Antibody variants against a DUF4258 domain-containing protein

An arginine that projects from a helix to meet two antibody aspartates is the most distinctive residue of this site. The target is a DUF4258 domain-containing protein from Alcaligenaceae, and the binder is an antibody Fv. All structures and shifts in binding described here are computed, not measured.

Target sequence: MSDATMLRIIRQLAQDSCNVFVTSHAKKRMKQRRITLMQVLSCLRRGAIAERAHQDINGDWKCTMLYRWAGDEVSVAAALHRDNDGEWIAVVTVF

Starting Fv: VH: QVQLVQSGAEVKKPGASVKVSCKASGYTFTFYYMHWVRQAPGQGLEWMGYINPRTGKAKYNEKFRGKATMTSDTSASTAYMELSSLRSDDTAVYYCARLGTNYIYLAYWGQGTTVTVSS VL: DIVMTQSPSTLSASVGDRVTITCKASQDIMNDLAWYQQKPGKAPKLLISDASKLQSGVPSRFSGSGSGTEFTLTISSLQPDDFATYFCQQYFITPYTFGQGTKLEIK

Structure prediction before any mutation:
Amino acid sequence: MSDATMLRIIRQLAQDSCNVFVTSHAKKRMKQRRITLMQVLSCLRRGAIAERAHQDINGDWKCTMLYRWAGDEVSVAAALHRDNDGEWIAVVTVF
Amino acid sequence: QVQLVQSGAEVKKPGASVKVSCKASGYTFTFYYMHWVRQAPGQGLEWMGYINPRTGKAKYNEKFRGKATMTSDTSASTAYMELSSLRSDDTAVYYCARLGTNYIYLAYWGQGTTVTVSS
Amino acid sequence: DIVMTQSPSTLSASVGDRVTITCKASQDIMNDLAWYQQKPGKAPKLLISDASKLQSGVPSRFSGSGSGTEFTLTISSLQPDDFATYFCQQYFITPYTFGQGTKLEIK
């Protein structure tokens, strides 16, 4: 899957927060860095791919997205699950 | 170029149902959710929800859960919205709409379908 | 749900006037705000996204500003084609919500 295709899918999914699942590790990182869910969603909706899309051993597509707003910078490591029956984003970590 | 063409106006009696269609062209139908928005006469706009044409799954604004049913036919590049148990306060213009290429705001709109419910 | 409140509800103005329409959000929506123009019997037309980003083909007399909870749409020199109803919309979180509209009428 190309970076452009992955970006298209992630952006549309992230418009509804019900499609975005935050892992326990990512929640811990958000607390440590004082990053809100809304900043994570903004990164998925408006950010650019900073680390190229790649497929993990489970077949899930992963990338890192970067978003800058008003002097703040948020990076989100995201995994995309997509099959015939469903699609969602897992937020693996944040920085 | 993106085009959304909706079915014609409908006049219904209370208790009936209506199914509005929205035929899409100029893009890959399964790549974009189809949104539905209503506008009661002289009123503002209300977002009703969307359907994902790839999976057939819909998300509803809670106000319209149980009233509206959204479906699609990918072979015809057409989205549908059915309203059940019509009441006079369901009288409105119903729009289909699609997000822009950045997937943030509603950039493409159908021409609207007027549904009139009168006894 | 995020409530979007527009003011004024109706605005009377003359060709050549500078007009300003205000939109308030019930919570911080960053810059996730769009402005639409709607003429009678027509679908809404997107004018401005991201609070201030003018859409292609929209005259430069339209401008938007604001962030957080307060936003404005400005028409610097009103033209006959600008008499319409204007809506703001937030797209920060679902359900998407619209302002109640501002009807811009010829004085």

H: and L: mark the heavy and light chains, each numbered sequentially, and target residues carry no prefix. Each candidate is compared with the parent sequence, the best design up to that point.

1. What does H:Y33N/H:T55A do to the starting design? Result: It ranks far worse. In the parent sequence, H:Y33 lies against Q12 and hydrogen-bonds to E87, while H:T55 only grazes N84, D85 and G86. The candidate cannot be placed reliably on the target. Losing the tyrosine is the likelier cause, though neither change is tested alone.

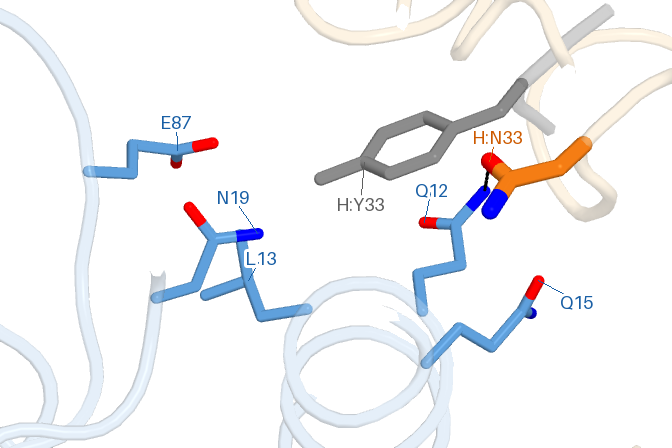
H:Y33N near Q12, Q15 and E87, with the old side chain gray, the new one orange and target residues blue. In every panel, a dashed line is a polar contact in that particular model; the text goes by what most predictions agree on, which may be fewer bonds.

2. How does H:R54K/L:N31T fare? Result: The predicted effect is strongly negative. H:R54 ordinarily forms a salt bridge with E87 and a hydrogen bond to the D83 backbone, and L:N31 rests on W69. No dependable complex emerges after the changes. Lysine keeps the charge but may not reproduce arginine's spread of hydrogen bonds.

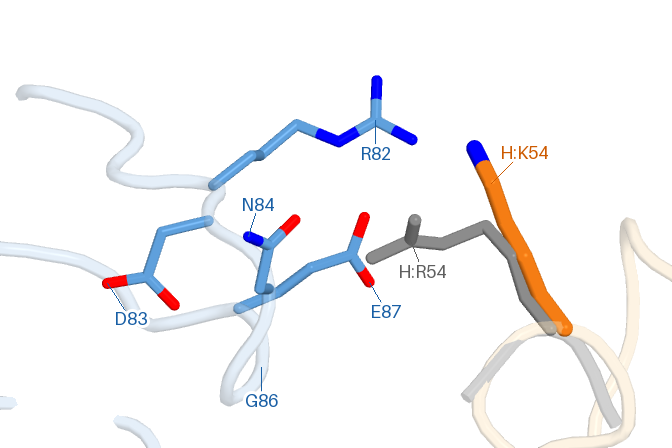
H:R54K beside target residues R82, D83 and E87.

3. What follows from H:N102Y alone? Result: The modelled interaction gets stronger. In CDR-H3, asparagine hardly reaches R11, whereas tyrosine lies against A4, L7 and R8 and makes a backbone hydrogen bond to R11. Nearby, H:Y32 gains contact with R8, and H:H35 and H:I104 with Q15, although H:Y103 loses its packing on R8, R11 and Q12. Covering more of the helix's nonpolar surface probably helps. The change is carried forward.

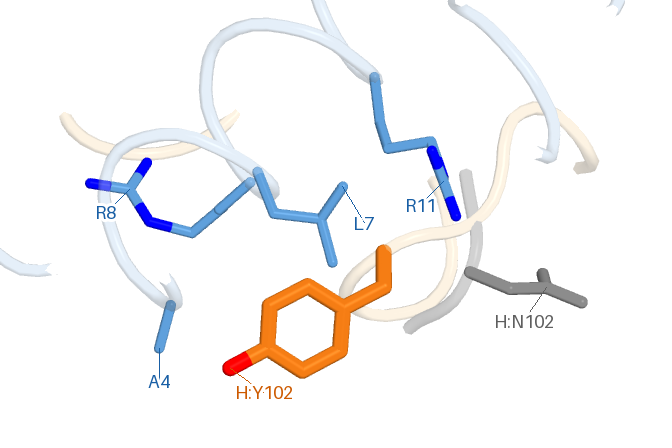
H:N102Y with target residues A4, L7, R8 and R11.

4. Where does H:F31R/H:T55S/L:N31I rank? Result: It ranks better and becomes the parent sequence. L:I31 trades hydrogen bonds to R46 for packing against R46 and W69. H:R31 keeps phenylalanine's contacts despite placing a positive charge near R8, and H:S55 makes no lasting contact. The isoleucine's nonpolar packing may explain the gain, but the three changes cannot be separated.

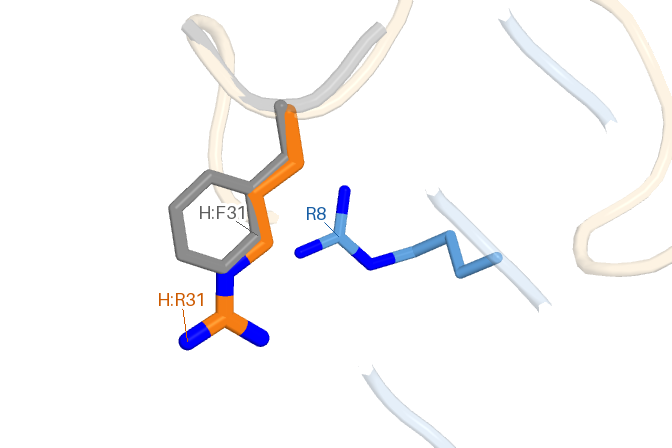
H:F31R next to target residue R8.

5. What is the effect of H:L99T/H:Y102W? Result: The candidate is far inferior by the score. Beforehand, H:L99 sits against Q15 and H:Y102 against L7 and R8; afterward, the binding geometry is uncertain. Threonine may be too short, tryptophan too bulky, or both.

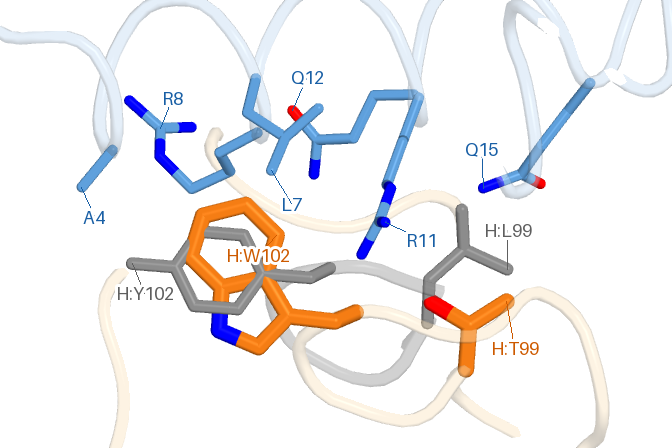
H:Y102W and H:L99T near L7, R8, R11 and Q15.

6. How does H:T101Q/L:T94Y compare with the parent sequence? Result: It ranks much worse. H:T101 only brushes R8, and L:T94 in CDR-L3 touches D16. Both replacements are larger and might crowd the interface, but there is no trustworthy structure to confirm this.

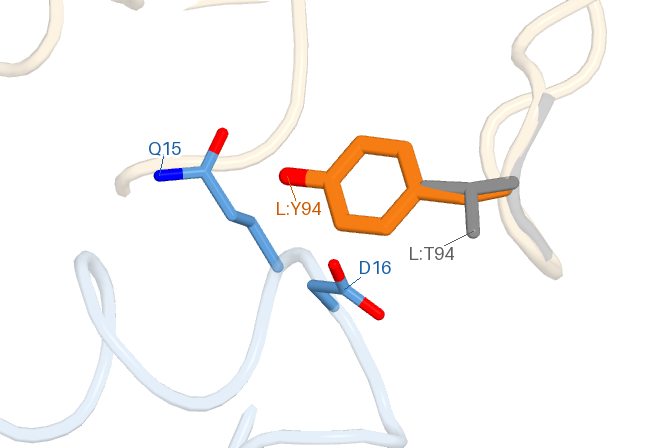
L:T94Y, overlaid on the parent sequence's pose, near Q15 and D16.

7. What happens with H:Y33V/H:Y102N/H:I104N? Result: The modelled interaction gets much weaker. The original side chains cover Q12 (H:Y33), L7 and R8 (H:Y102), and R11, Q15 and R45 (H:I104). The candidate finds no convincing fit, plausibly because smaller or more polar residues leave that surface uncovered.

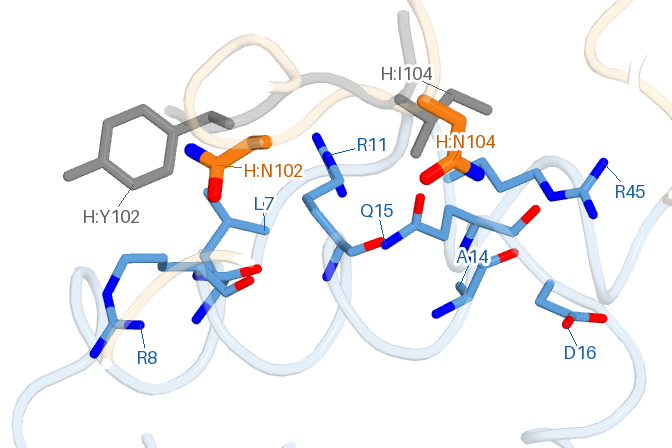
H:Y102N and H:I104N, overlaid on the parent sequence's pose, near L7, R8, R11, Q15 and R45.

8. What does H:R31F/H:Y102L do? Result: The predicted effect is positive, and both changes are kept. Like tyrosine, leucine contacts L7 and R8 and keeps the backbone hydrogen bond to R11, so a ring seems unnecessary there. H:F31 still lies against R8, losing a backbone hydrogen bond to Q12 but removing a likely charge repulsion. H:Y32 gains packing with Q12, and H:Y33 with Q15. Either change could be responsible.

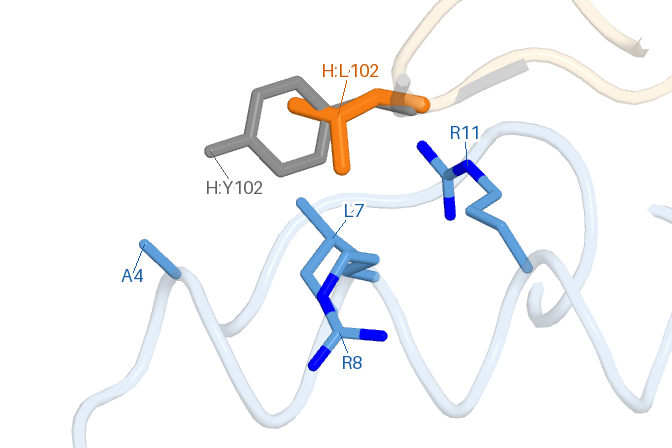
H:Y102L with target residues A4, L7, R8 and R11.

9. How does the CDR-L3 pair L:T94I/L:Y96N perform? Result: By the score, it is inferior. Isoleucine makes fuller contact with D16 than threonine does, but L:N96 loses the tyrosine's hydrogen bond to the Q15 backbone. Heavy-chain packing on Q12, Q15 and D16 also diminishes, although H:F31 regains its bond to Q12. The losses appear to outweigh the gains.

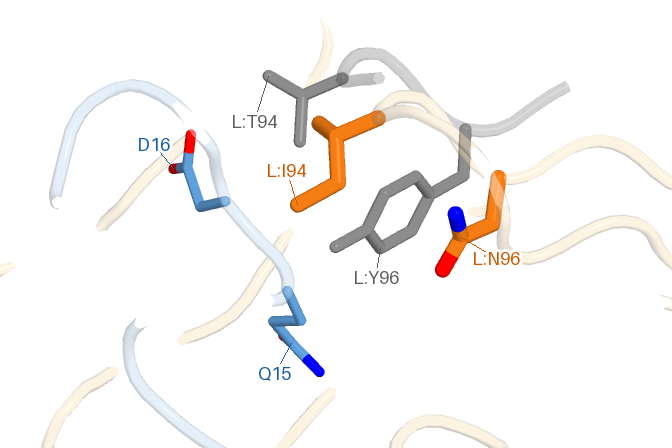
L:T94I and L:Y96N beside Q15 and D16.

10. What comes of H:F31M/L:Y96A? Result: A large negative effect is predicted. H:F31 normally rests on R8, and L:Y96 bonds to the Q15 backbone. The new contacts are unresolved, but alanine has no hydroxyl to supply that bond, which may account for part of the drop.

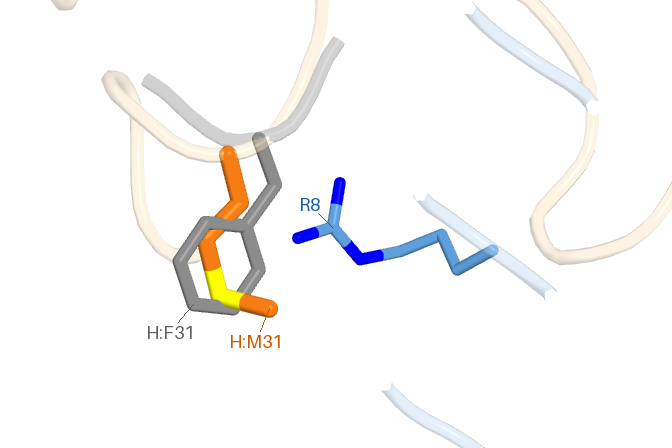
H:F31M next to target residue R8.

11. Where does H:F31L/H:L99T/L:I93D stand? Result: It ranks far worse. The changes alter residues lying against R8 and Q15, along with L:I93, which only skims S17. With no reliable placement of the candidate, the contacts cannot show which matters most.

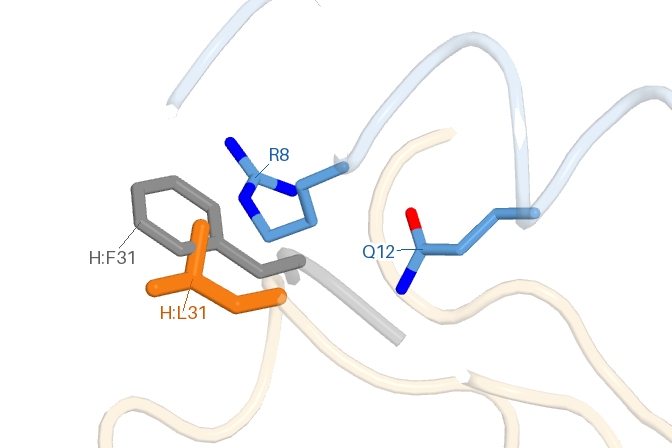
H:F31L near target residues R8 and Q12.

12. What is the outcome of H:F31I/H:R54L/L:D28N? Result: The modelled interaction becomes much weaker. H:I31 preserves contact with R8, but H:L54 loses the salt bridge to E87, and L:N28 scarcely reaches M38, against which the aspartate sits. Packing of H:Y32 on Q12 and H:Y33 on Q15 also disappears. The missing salt bridge is a reasonable suspect, though it is not isolated.

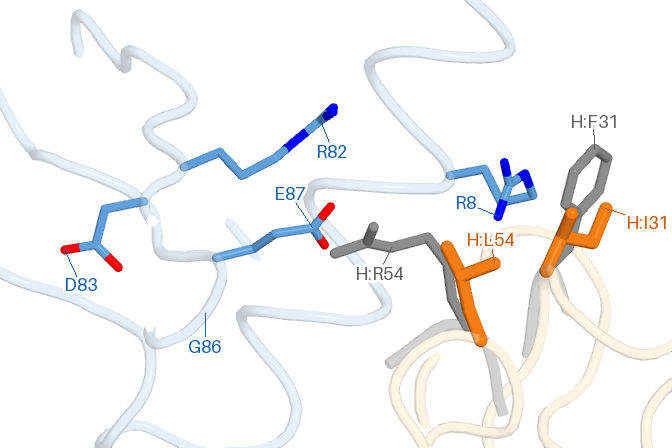
H:F31I and H:R54L with R8, R82, D83 and E87.

13. What does H:L99E do on its own? Result: Its predicted effect is strongly negative. Leucine fits against Q15, whereas glutamate leaves the complex without a well-defined arrangement. This single change shows that the position matters, probably because burying a charge beside a neutral glutamine is costly.

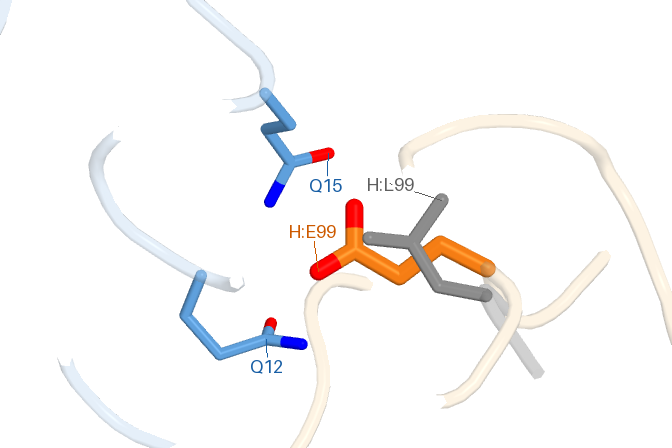
H:L99E, overlaid on the parent sequence's pose, near Q12 and Q15.

14. How does H:L99R/H:I104D fare? Result: By the score, it is far inferior. Both original residues contact Q15, and H:I104 also meets R45. Aspartate could in principle pair with R45, yet no credible complex is predicted. This patch seems to prefer nonpolar side chains.

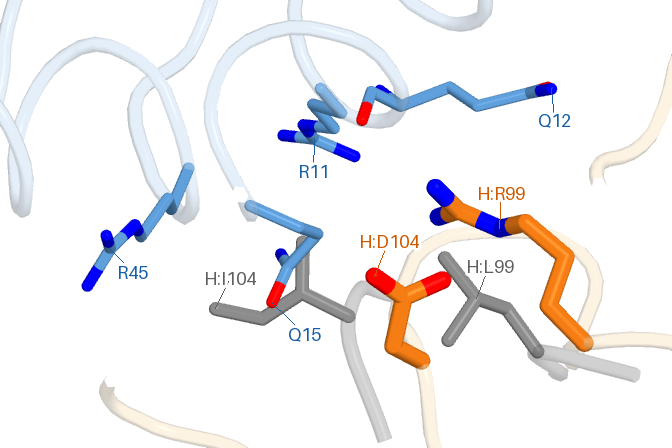
H:I104D and H:L99R among R11, Q12, Q15 and R45.

15. What follows from H:Y32M/H:Y50W/L:D32S? Result: The candidate ranks much worse. In the parent sequence, H:Y32 covers R8 and Q12, H:Y50 hydrogen-bonds to D16, and L:D32 forms salt bridges with R45 and R46. The new geometry is uncertain, but removing a ring, a hydroxyl and a charge could disturb all three areas.

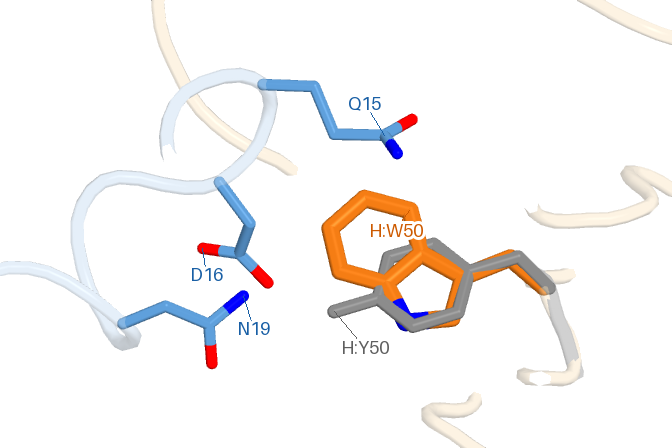
H:Y50W, overlaid on the parent sequence's pose, near Q15, D16 and N19.

16. What is the effect of H:K59N/H:L102W/H:I104E? Result: The modelled interaction weakens greatly. The changes remove the charge that pairs H:K59 with D16, enlarge the residue on L7 and R8, and put an acid where isoleucine meets Q15 and R45. Any of these could contribute, and the candidate cannot be positioned with confidence.

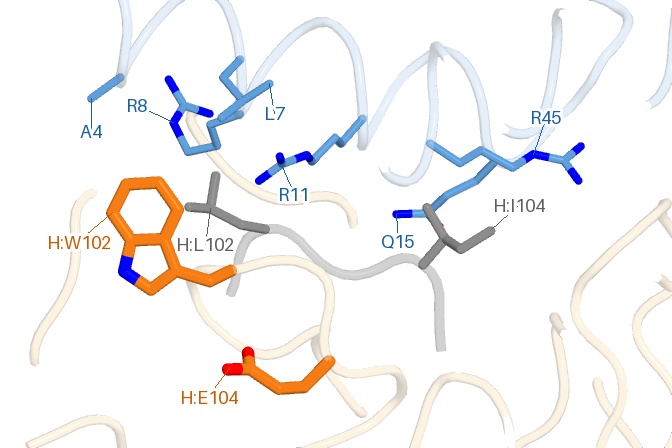
H:L102W and H:I104E near L7, R8, Q15 and R45.

17. How does H:Y32T/L:D50W compare? Result: It is far inferior by the score. H:Y32 lies across R8 and Q12, and L:D50 in CDR-L2 forms a salt bridge with R46. Their replacements yield no reliable structure, perhaps because threonine covers less surface and tryptophan offers bulk in place of charge.

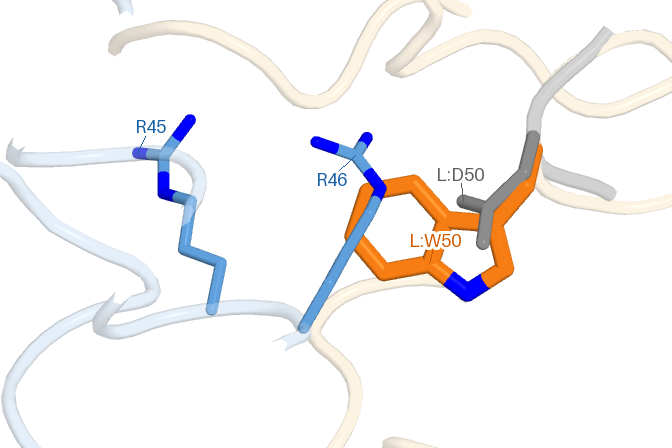
L:D50W, overlaid on the parent sequence's pose, beside R45 and R46.

The best design overall is candidate 8, which ranks far better than the start and has a confidently predicted interface. Its net changes are H:T55S/H:N102L/L:N31I.

Final Fv: VH: QVQLVQSGAEVKKPGASVKVSCKASGYTFTFYYMHWVRQAPGQGLEWMGYINPRSGKAKYNEKFRGKATMTSDTSASTAYMELSSLRSDDTAVYYCARLGTLYIYLAYWGQGTTVTVSS VL: DIVMTQSPSTLSASVGDRVTITCKASQDIMIDLAWYQQKPGKAPKLLISDASKLQSGVPSRFSGSGSGTEFTLTISSLQPDDFATYFCQQYFITPYTFGQGTKLEIK

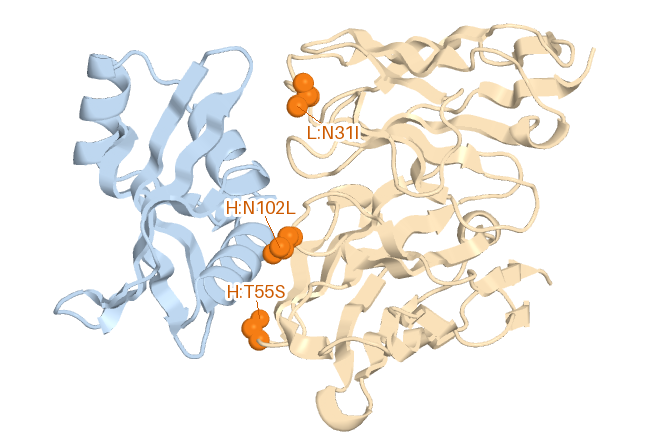
The whole final complex, with the target pale blue, the binder pale orange and side chains that differ from the start as orange spheres.

The predictions favor a binder that covers the target helix from L7 to Q15 with nonpolar and aromatic side chains: H:F31, H:Y32, H:Y33, H:L99, H:I104, and leucine or tyrosine at H:102. Hydrogen bonds from H:H35 and L:Y96 hold Q15. Around this center, they favor complementary charges, with H:R54 facing E87, H:K59 joining H:Y50 at D16, L:D32 pairing with R45 and R46, and L:D50 with R46. Nonpolar L:M30, L:I31 and L:F92 add packing along the helix from M38 to R46.

The clearest thing to avoid is glutamate at H:99. Less certainly, because the changes come in combinations, the predictions also disfavor threonine or arginine there, polar or acidic residues at H:104, tryptophan at H:102, smaller replacements for the interface tyrosines H:Y32, H:Y33 and L:Y96, and loss of the surrounding salt bridges.